User: What is the starting design, and how does it sit on its target?

Model: It is a 64-residue helical minibinder against a two-component system response regulator from Pleurocapsales, possibly just one domain of that protein. The structures described here, and every gain, loss or lack of change, are computed estimates rather than measurements.

User: Here is the target sequence: MSDKNILVIEDDEGIQAVTKFSLEMEDDWKVTSALCGKEGLIKAKSLHPDVILLDLVMPDINGIDILKELQSNQPTKKIPIILFTAKAVTINIPELQDNNVIGIITKPFDCLTLSAKIVNILKNS

And here is the starting binder: QEEDYEAYKELAERIADIVREEGDPRLVEFLFRALEKYRKRGLSPEEIAEKFDIVIKYYRRARQ

This is the structural model for those sequences.
């Protein structure tokens, strides 16, 4: 059985719920939630997800620091990252130019097409 | 059981009402697919309704 695991690092429980609802409509997809950066880093290492959706704007931890940690760690540095964040924050940050950042999904997002957007990003990376 | 059948039917009717309000045919297909999927996974009508409430609230907000 093919497992596709998506790790969503996002502190908003409502957005986590909507994201999980959207993505699990794909039969082969499993969504794992992390409500903070520390939890996200632990889960990225232990679950070896196929892709990470990472919110850069979180109240308790700097999402750029999470991104740097993922990119500098051998177990996680090759995991594709899709930024899952407000548009204005993501445009001017040099760390976002690394090749494992494969796309951006801005919030608010269309929950009806979220999985299709992720498929398209993965296909074009 | 038969009581669950009526609750699922009521959920389907609520989906139809929402679709009429929103006018988005993609929402029809999405919510009915979700209803069938969650029912087959054993979620109660109440659990499914909670998930739908969250998703529809976000859907409406995202389209403003």
């Amino acid at each position: 059985m093919s497992d596709k695991n998506i790790l969503v690092i996002e502190d908003d429980e409502g957005i986590q719920a909507v994201t999980k609802f959207s993505l699990e409509m794909e039969d082969d997809w499993k969504v794992t939630s992390a409500l903070c950066g520390k939890e996200g880093l632990i889960k990225a290492k232990s679950l070896h997800p196929d892709v990470i959706l990472l919110d850069l704007v979180m109240p308790d931890i700097n999402g750029i620091d999470i991104l740097k940690e993922l990119q500098s760690n051998q177990p996680t540095k090759k995991i594709p990252i899709i930024l899952f964040t407000a548009k204005a924050v993501t445009i001017n940050i040099p760390e976002l130019q690394d090749n494992n950042v494969i796309g951006i999904i801005t919030k608010p997002f269309d929950c009806l097409t979220l999985s299709a957007k992720i498929v398209n990003i993965l296909k074009n990376s | 059981q038969e009581e669950d059948y009526e609750a699922y039917k009521e959920l389907a009717e609520r989906i139809a009402d929402i679709v009429r309000e929103e006018g988005d045919p993609r929402l029809v297909e999405f919510l009915f697919r979700a209803l069938e999927k969650y029912r087959k996974r054993g979620l109660s009508p109440e659990e499914i309704a909670e998930k739908f409430d969250i998703v529809i609230k976000y859907y409406r907000r995202a389209r403003q």

Which residues meet?

Model: The binder's second and third helices lie against a target helix and a neighbouring loop. Binder F30, A34, Y38, K51, F52 and V55 surround target F21, while F30, R33, A34 and K37 cover target M25. Binder R26, L27, F30 and Y59 meet target L112 in the loop. Binder I54 rests on target A17, and binder Y58 lies against target V18, P108 and F109, hydrogen bonding to the F109 backbone. Salt bridges join binder R26 to target D110 and binder K37 to target D27.

User: What happens with F to V at binder position 52?

Model: Predicted binding is stronger. The phenylalanine, in the third helix, leans on target F21, whereas valine only grazes it, and binder Y58 also loses contact with target P108. Those losses don't explain the gain, though a smaller residue may let the helices settle better around F21. This variant becomes the parent sequence, on which further changes are made.

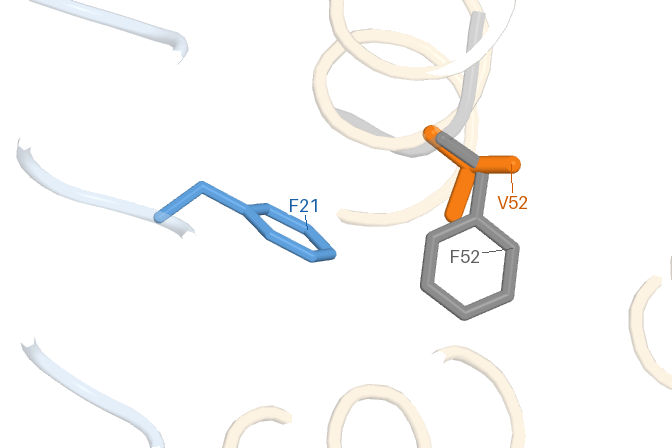
F to V at binder position 52 beside target F21, with the old side chain in gray, the new one in orange and the target in blue. Only one of the repeated predictions is pictured each time, with dashes for its possible hydrogen bonds; the text goes by what most predictions agree on, which may be fewer bonds.

User: And K to I next door, at position 51?

Model: Predicted binding is much weaker. The lysine lies against target F21, but with isoleucine the model cannot place the binder reliably, so there are no new contacts to compare. Possibly a long, flexible chain fits here where a branched one cannot. The parent sequence keeps K51.

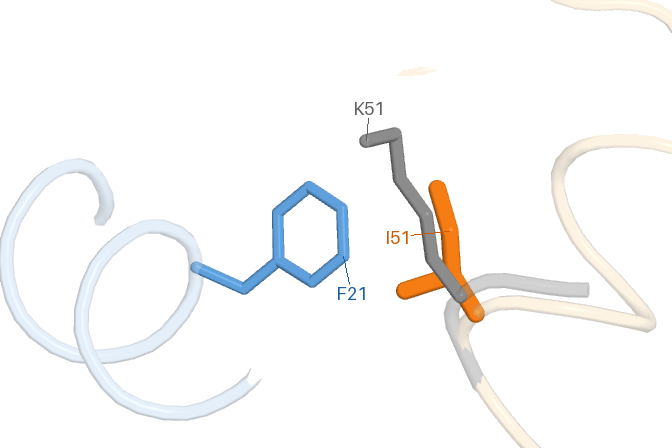
K to I at binder position 51, near target F21.

User: What about R to E at position 26?

Model: That change is expected to hurt. The arginine, in the second helix, forms a salt bridge with target D110 and rests on target L112. Glutamate loses the bridge and hardly reaches L112, although binder Y58 regains target P108. Putting a negative charge near an aspartate is the likely cost, and R26 stays.

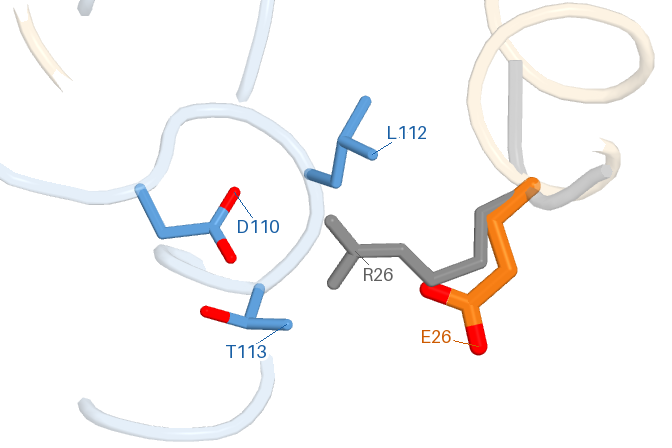
R to E at binder position 26, with target D110, L112 and T113.

User: How do I to F at position 54 and Y to I at position 58 fare together?

Model: The variant is far less likely to bind, by the model, and is dropped. In the parent sequence, binder I54 skims target G14, A17 and V18, while binder Y58 contacts target V18 and F109 and bonds to the F109 backbone. The variant has no dependable bound structure. Isoleucine cannot supply that hydrogen bond, and phenylalanine may crowd the target helix, but the two effects can't be separated.

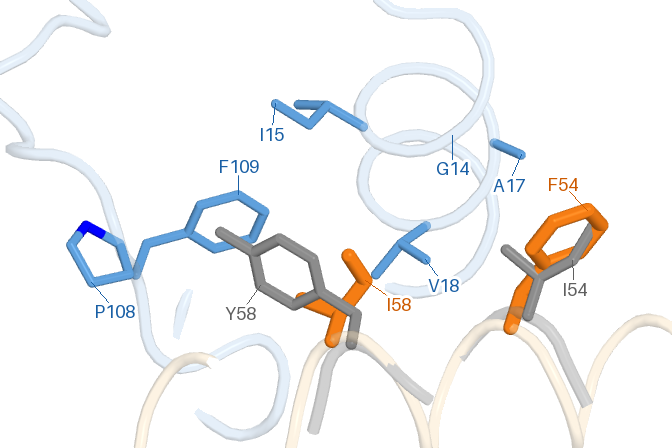
I to F at binder position 54 and Y to I at position 58, with target G14, I15, A17, V18, P108 and F109.

User: What of V to A at position 19 with A to G at position 34?

Model: Predicted binding is improved, and both changes enter the parent sequence. Position 19, in the first helix, has no lasting target contact either way. Binder A34 sits against target F21 and M25, which glycine only brushes. Binder K37 gains contact with target E24, while binder Y38 loses target M25. Removing a methyl group might let the helix approach differently, but neither change can be credited alone.

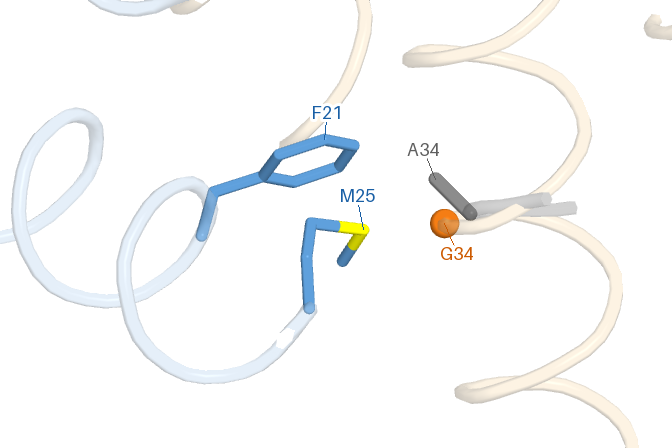
A to G at binder position 34, with target F21 and M25.

User: What does F to T at position 30 do?

Model: It is predicted to be harmful. The binder's ring spans target F21, S22, M25, C111 and L112, linking the helix and loop sides of the site. Threonine retains only L112, and binder Y58 picks up target C111. A small polar side chain probably leaves this largely hydrophobic patch underfilled, so F30 is retained.

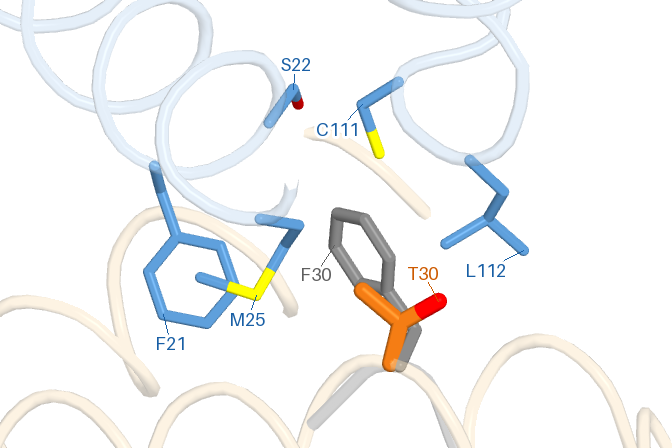
F to T at binder position 30, with target F21, S22, M25, C111 and L112.

User: And I to T at position 54?

Model: Predicted binding is essentially unchanged. Isoleucine rests on target A17, while threonine lightly touches target G14, A17 and V18. This suggests that the A17 contact contributes little. The parent sequence keeps isoleucine.

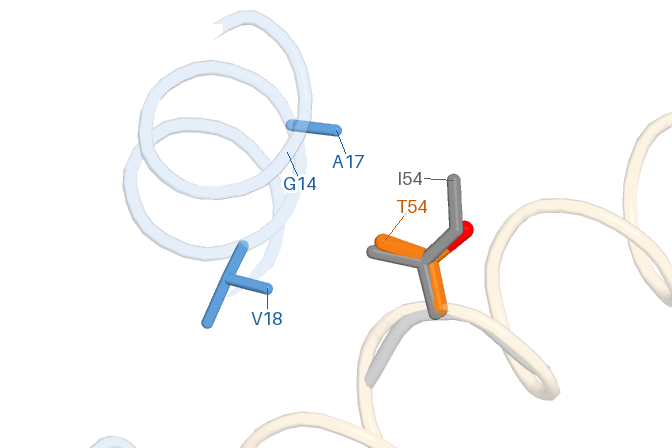
I to T at binder position 54, with target G14, A17 and V18.

User: How about E to R at position 36?

Model: This change is expected to help, and it is carried forward. Neither side chain at this second-helix position holds a contact with the target, so contacts don't explain the result. A more positive binder may suit nearby acidic target residues such as E24 and D27, but that is only an inference.

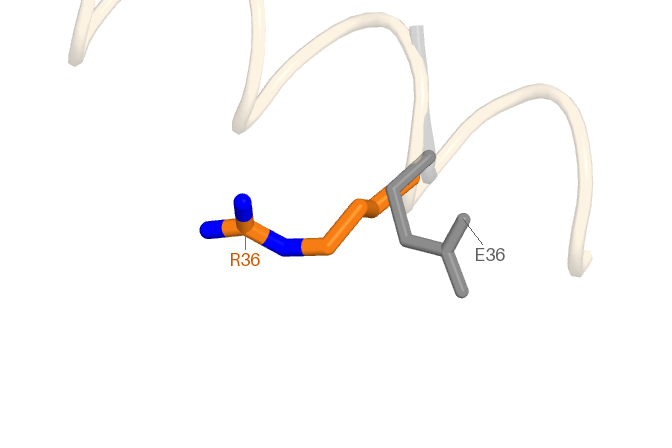
E to R at binder position 36, with no target residue close enough to draw.

User: With R36 in place, what does I to T at position 54 do?

Model: Again it is predicted to be harmless, with no clear benefit. The contact with target A17 gives way to the same glancing touches on target G14, A17 and V18, and I54 remains.

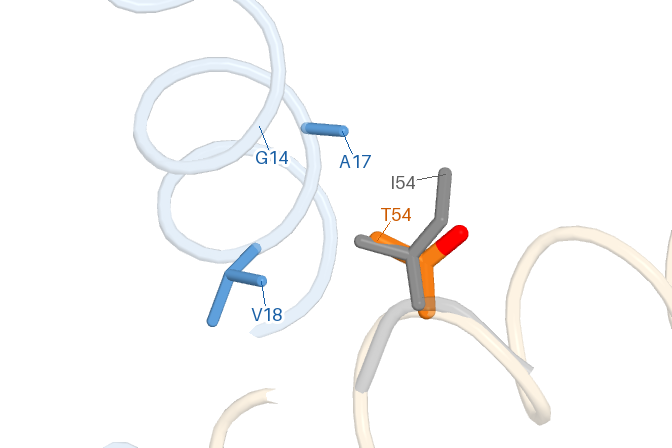
I to T at binder position 54, shown with target G14, A17 and V18.

User: What about R to V at position 33?

Model: Predicted binding is reduced. The arginine, in the second helix, lies along target M25 and hydrogen bonds to its backbone. Valine keeps the nonpolar contact but cannot make the bond, and binder K37 loses target E24. The missing bond or charge may be responsible. R33 stays.

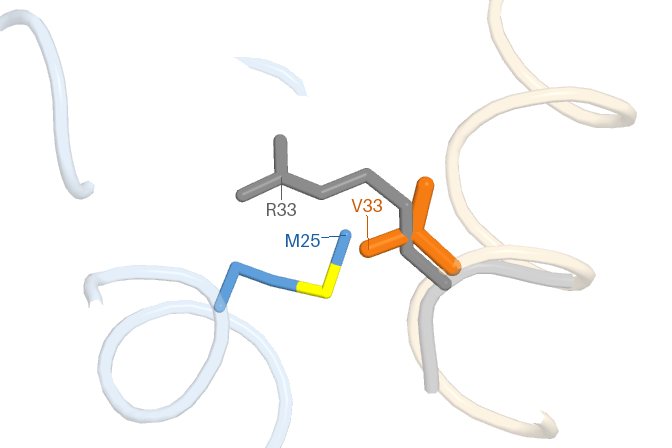
R to V at binder position 33, beside target M25.

User: And R to Q at position 33, combined with K to S at position 51?

Model: Predicted binding is weaker, so neither change is kept. Glutamine touches target M25 without the backbone bond, and serine still meets target F21. Binder R41 gains contact with target E24 and binder I54 with target G14, but binder Y38 loses a hydrogen bond to E24. The pattern at position 33 resembles the valine variant, though either change could be at fault, and each removes a positive charge.

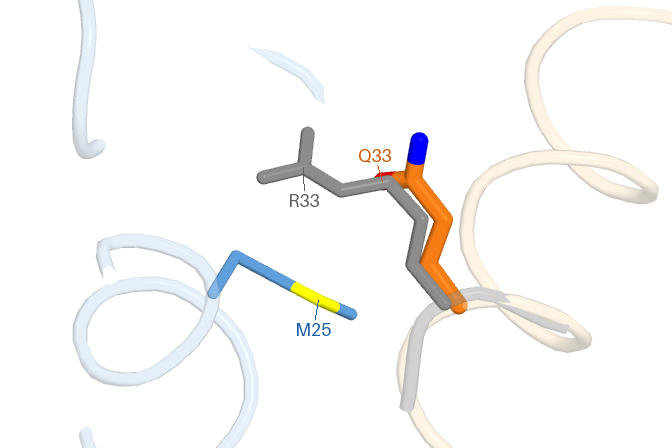
R to Q at binder position 33, beside target M25.

User: What comes of E to R at position 46?

Model: Predicted binding is about the same, and E46 is retained. This third-helix position makes no persistent target contact with either residue. Evidently, adding positive charge is not favored everywhere on the binder.

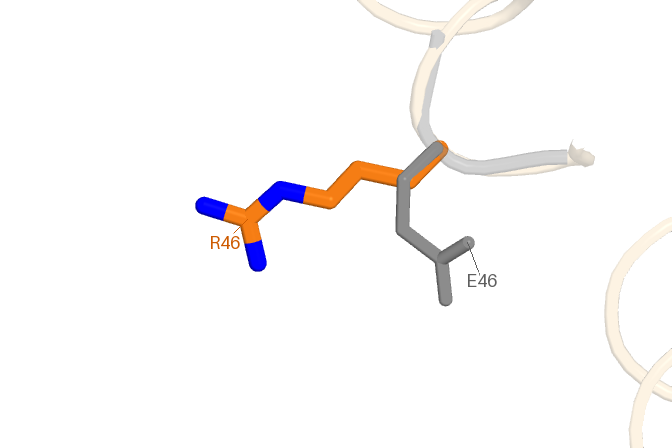
E to R at binder position 46, with no target residue near enough to show.

User: How does Y to M at position 58 do?

Model: The variant is less likely to bind, by the model. Tyrosine contacts target V18 and F109 and bonds to the F109 backbone. Methionine instead lies against target G14, I15 and V18, and binder V55 gains V18 too. Extra contact with the helix apparently doesn't replace the hold on the loop, so Y58 stays.

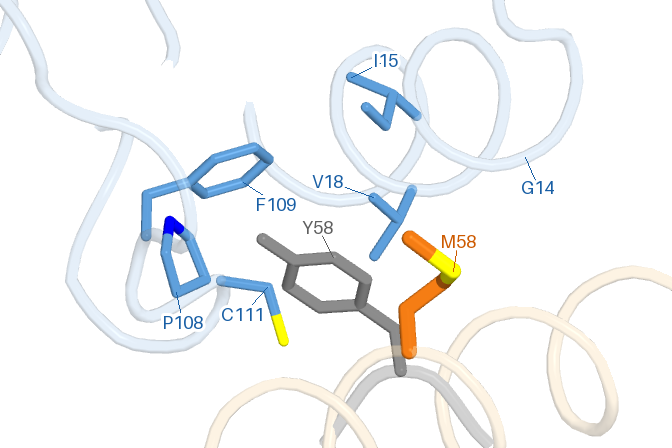
Y to M at binder position 58, with target G14, I15, V18, P108, F109 and C111.

User: What about K to Y at position 51?

Model: It is expected to hurt, and is not adopted. Tyrosine keeps the lysine's contact with target F21 and adds target A17, while binder I54 gains target G14. These additions don't account for the decline. Every replacement tried here gives up lysine's charge and flexibility, so either property may matter.

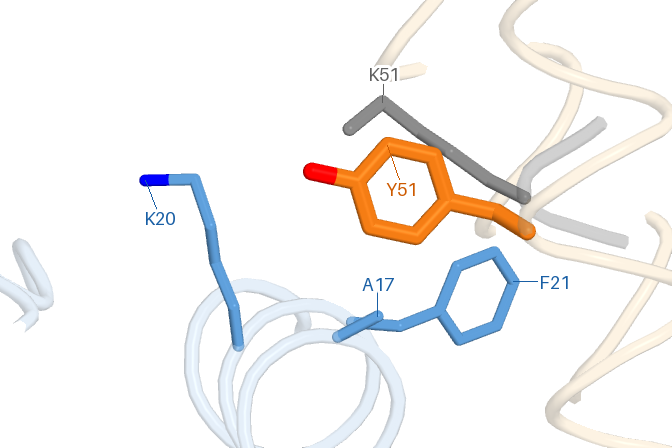
K to Y at binder position 51, with target A17, K20 and F21.

User: And V to L at position 55?

Model: The change is predicted to be roughly neutral. Both residues touch target F21 from the third helix, and leucine also reaches target C111. Binder L27 gains target L112, binder Y38 gains target M25 and binder Y59 gains C111, but binder F30 loses C111. The packing seems to rearrange without net benefit, and the parent sequence keeps V55.

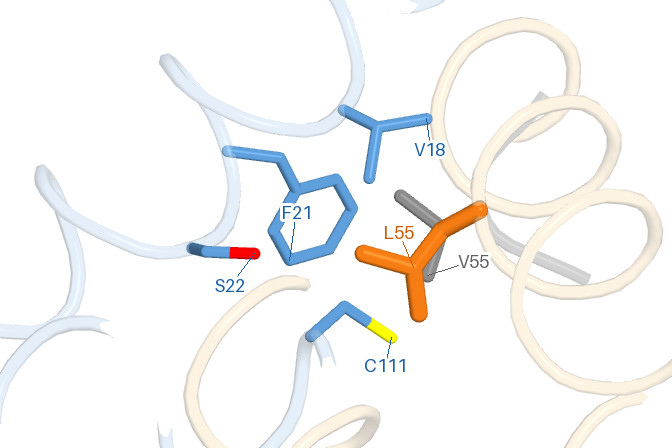
V to L at binder position 55, with target V18, F21, S22 and C111.

User: What happens with R to A at position 39, R to A at position 41 and A to V at position 62?

Model: Together they are predicted to be helpful, and all are kept. Position 39 has no regular target contact before or after. Binder R41 gives up a salt bridge with target E24. In the third helix, A62 only grazes target F109, whereas valine settles against target P108. Binder Y38 also gains target M25, and binder Y58 gains target C111. Better nonpolar packing may outweigh the lost bridge, but no single change is isolated.

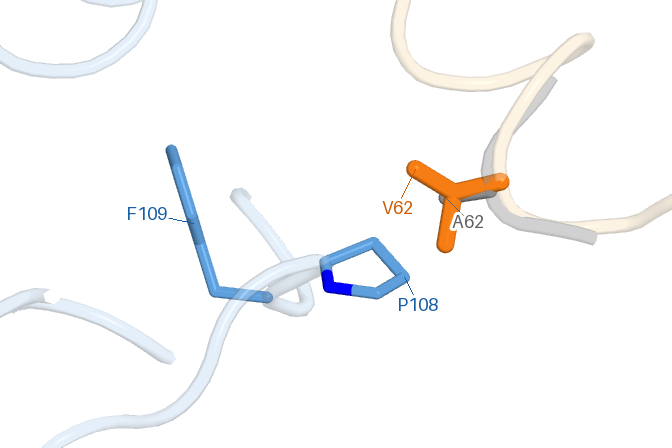
A to V at binder position 62, with target P108 and F109.

User: Which design is best overall?

Model: It is the variant just described, whose predicted binding is much stronger than the starting design's, with a confidently modelled interface. It carries A19, G34, R36, A39, A41, V52 and V62.

Its sequence is: QEEDYEAYKELAERIADIAREEGDPRLVEFLFRGLRKYAKAGLSPEEIAEKVDIVIKYYRRVRQ

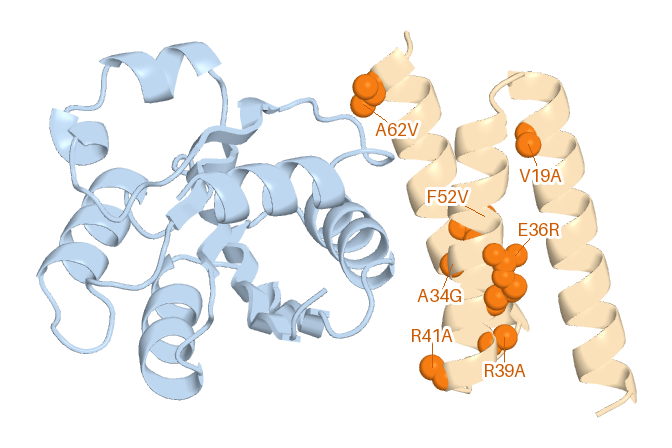
The whole final complex, with the target in pale blue, the binder in pale orange and side chains that differ from the start as orange spheres.

User: So what does this target want from a binder?

Model: The predictions favor a hydrophobic centre with well-placed polar groups around it. Binder F30 supplies a large ring spanning target F21, M25, C111 and L112, and binder Y58 supplies another that also hydrogen bonds to the target F109 backbone. Long, positive side chains are preferred at binder position 26, opposite target D110, at 33, along target M25, and at 51, against target F21. Binder K37 and Y38 engage target E24 and M25, with K37 also pairing with target D27, although neither position is varied.

Valine is favored over phenylalanine at binder position 52, and arginine over glutamate at 36. G34 and V62 have support only in combination with other changes. Position 54 tolerates threonine, and 55 tolerates leucine. The predictions argue against an acid at 26, a small polar residue at 30, losing the arginine at 33 or the tyrosine at 58, and tyrosine or especially isoleucine at 51.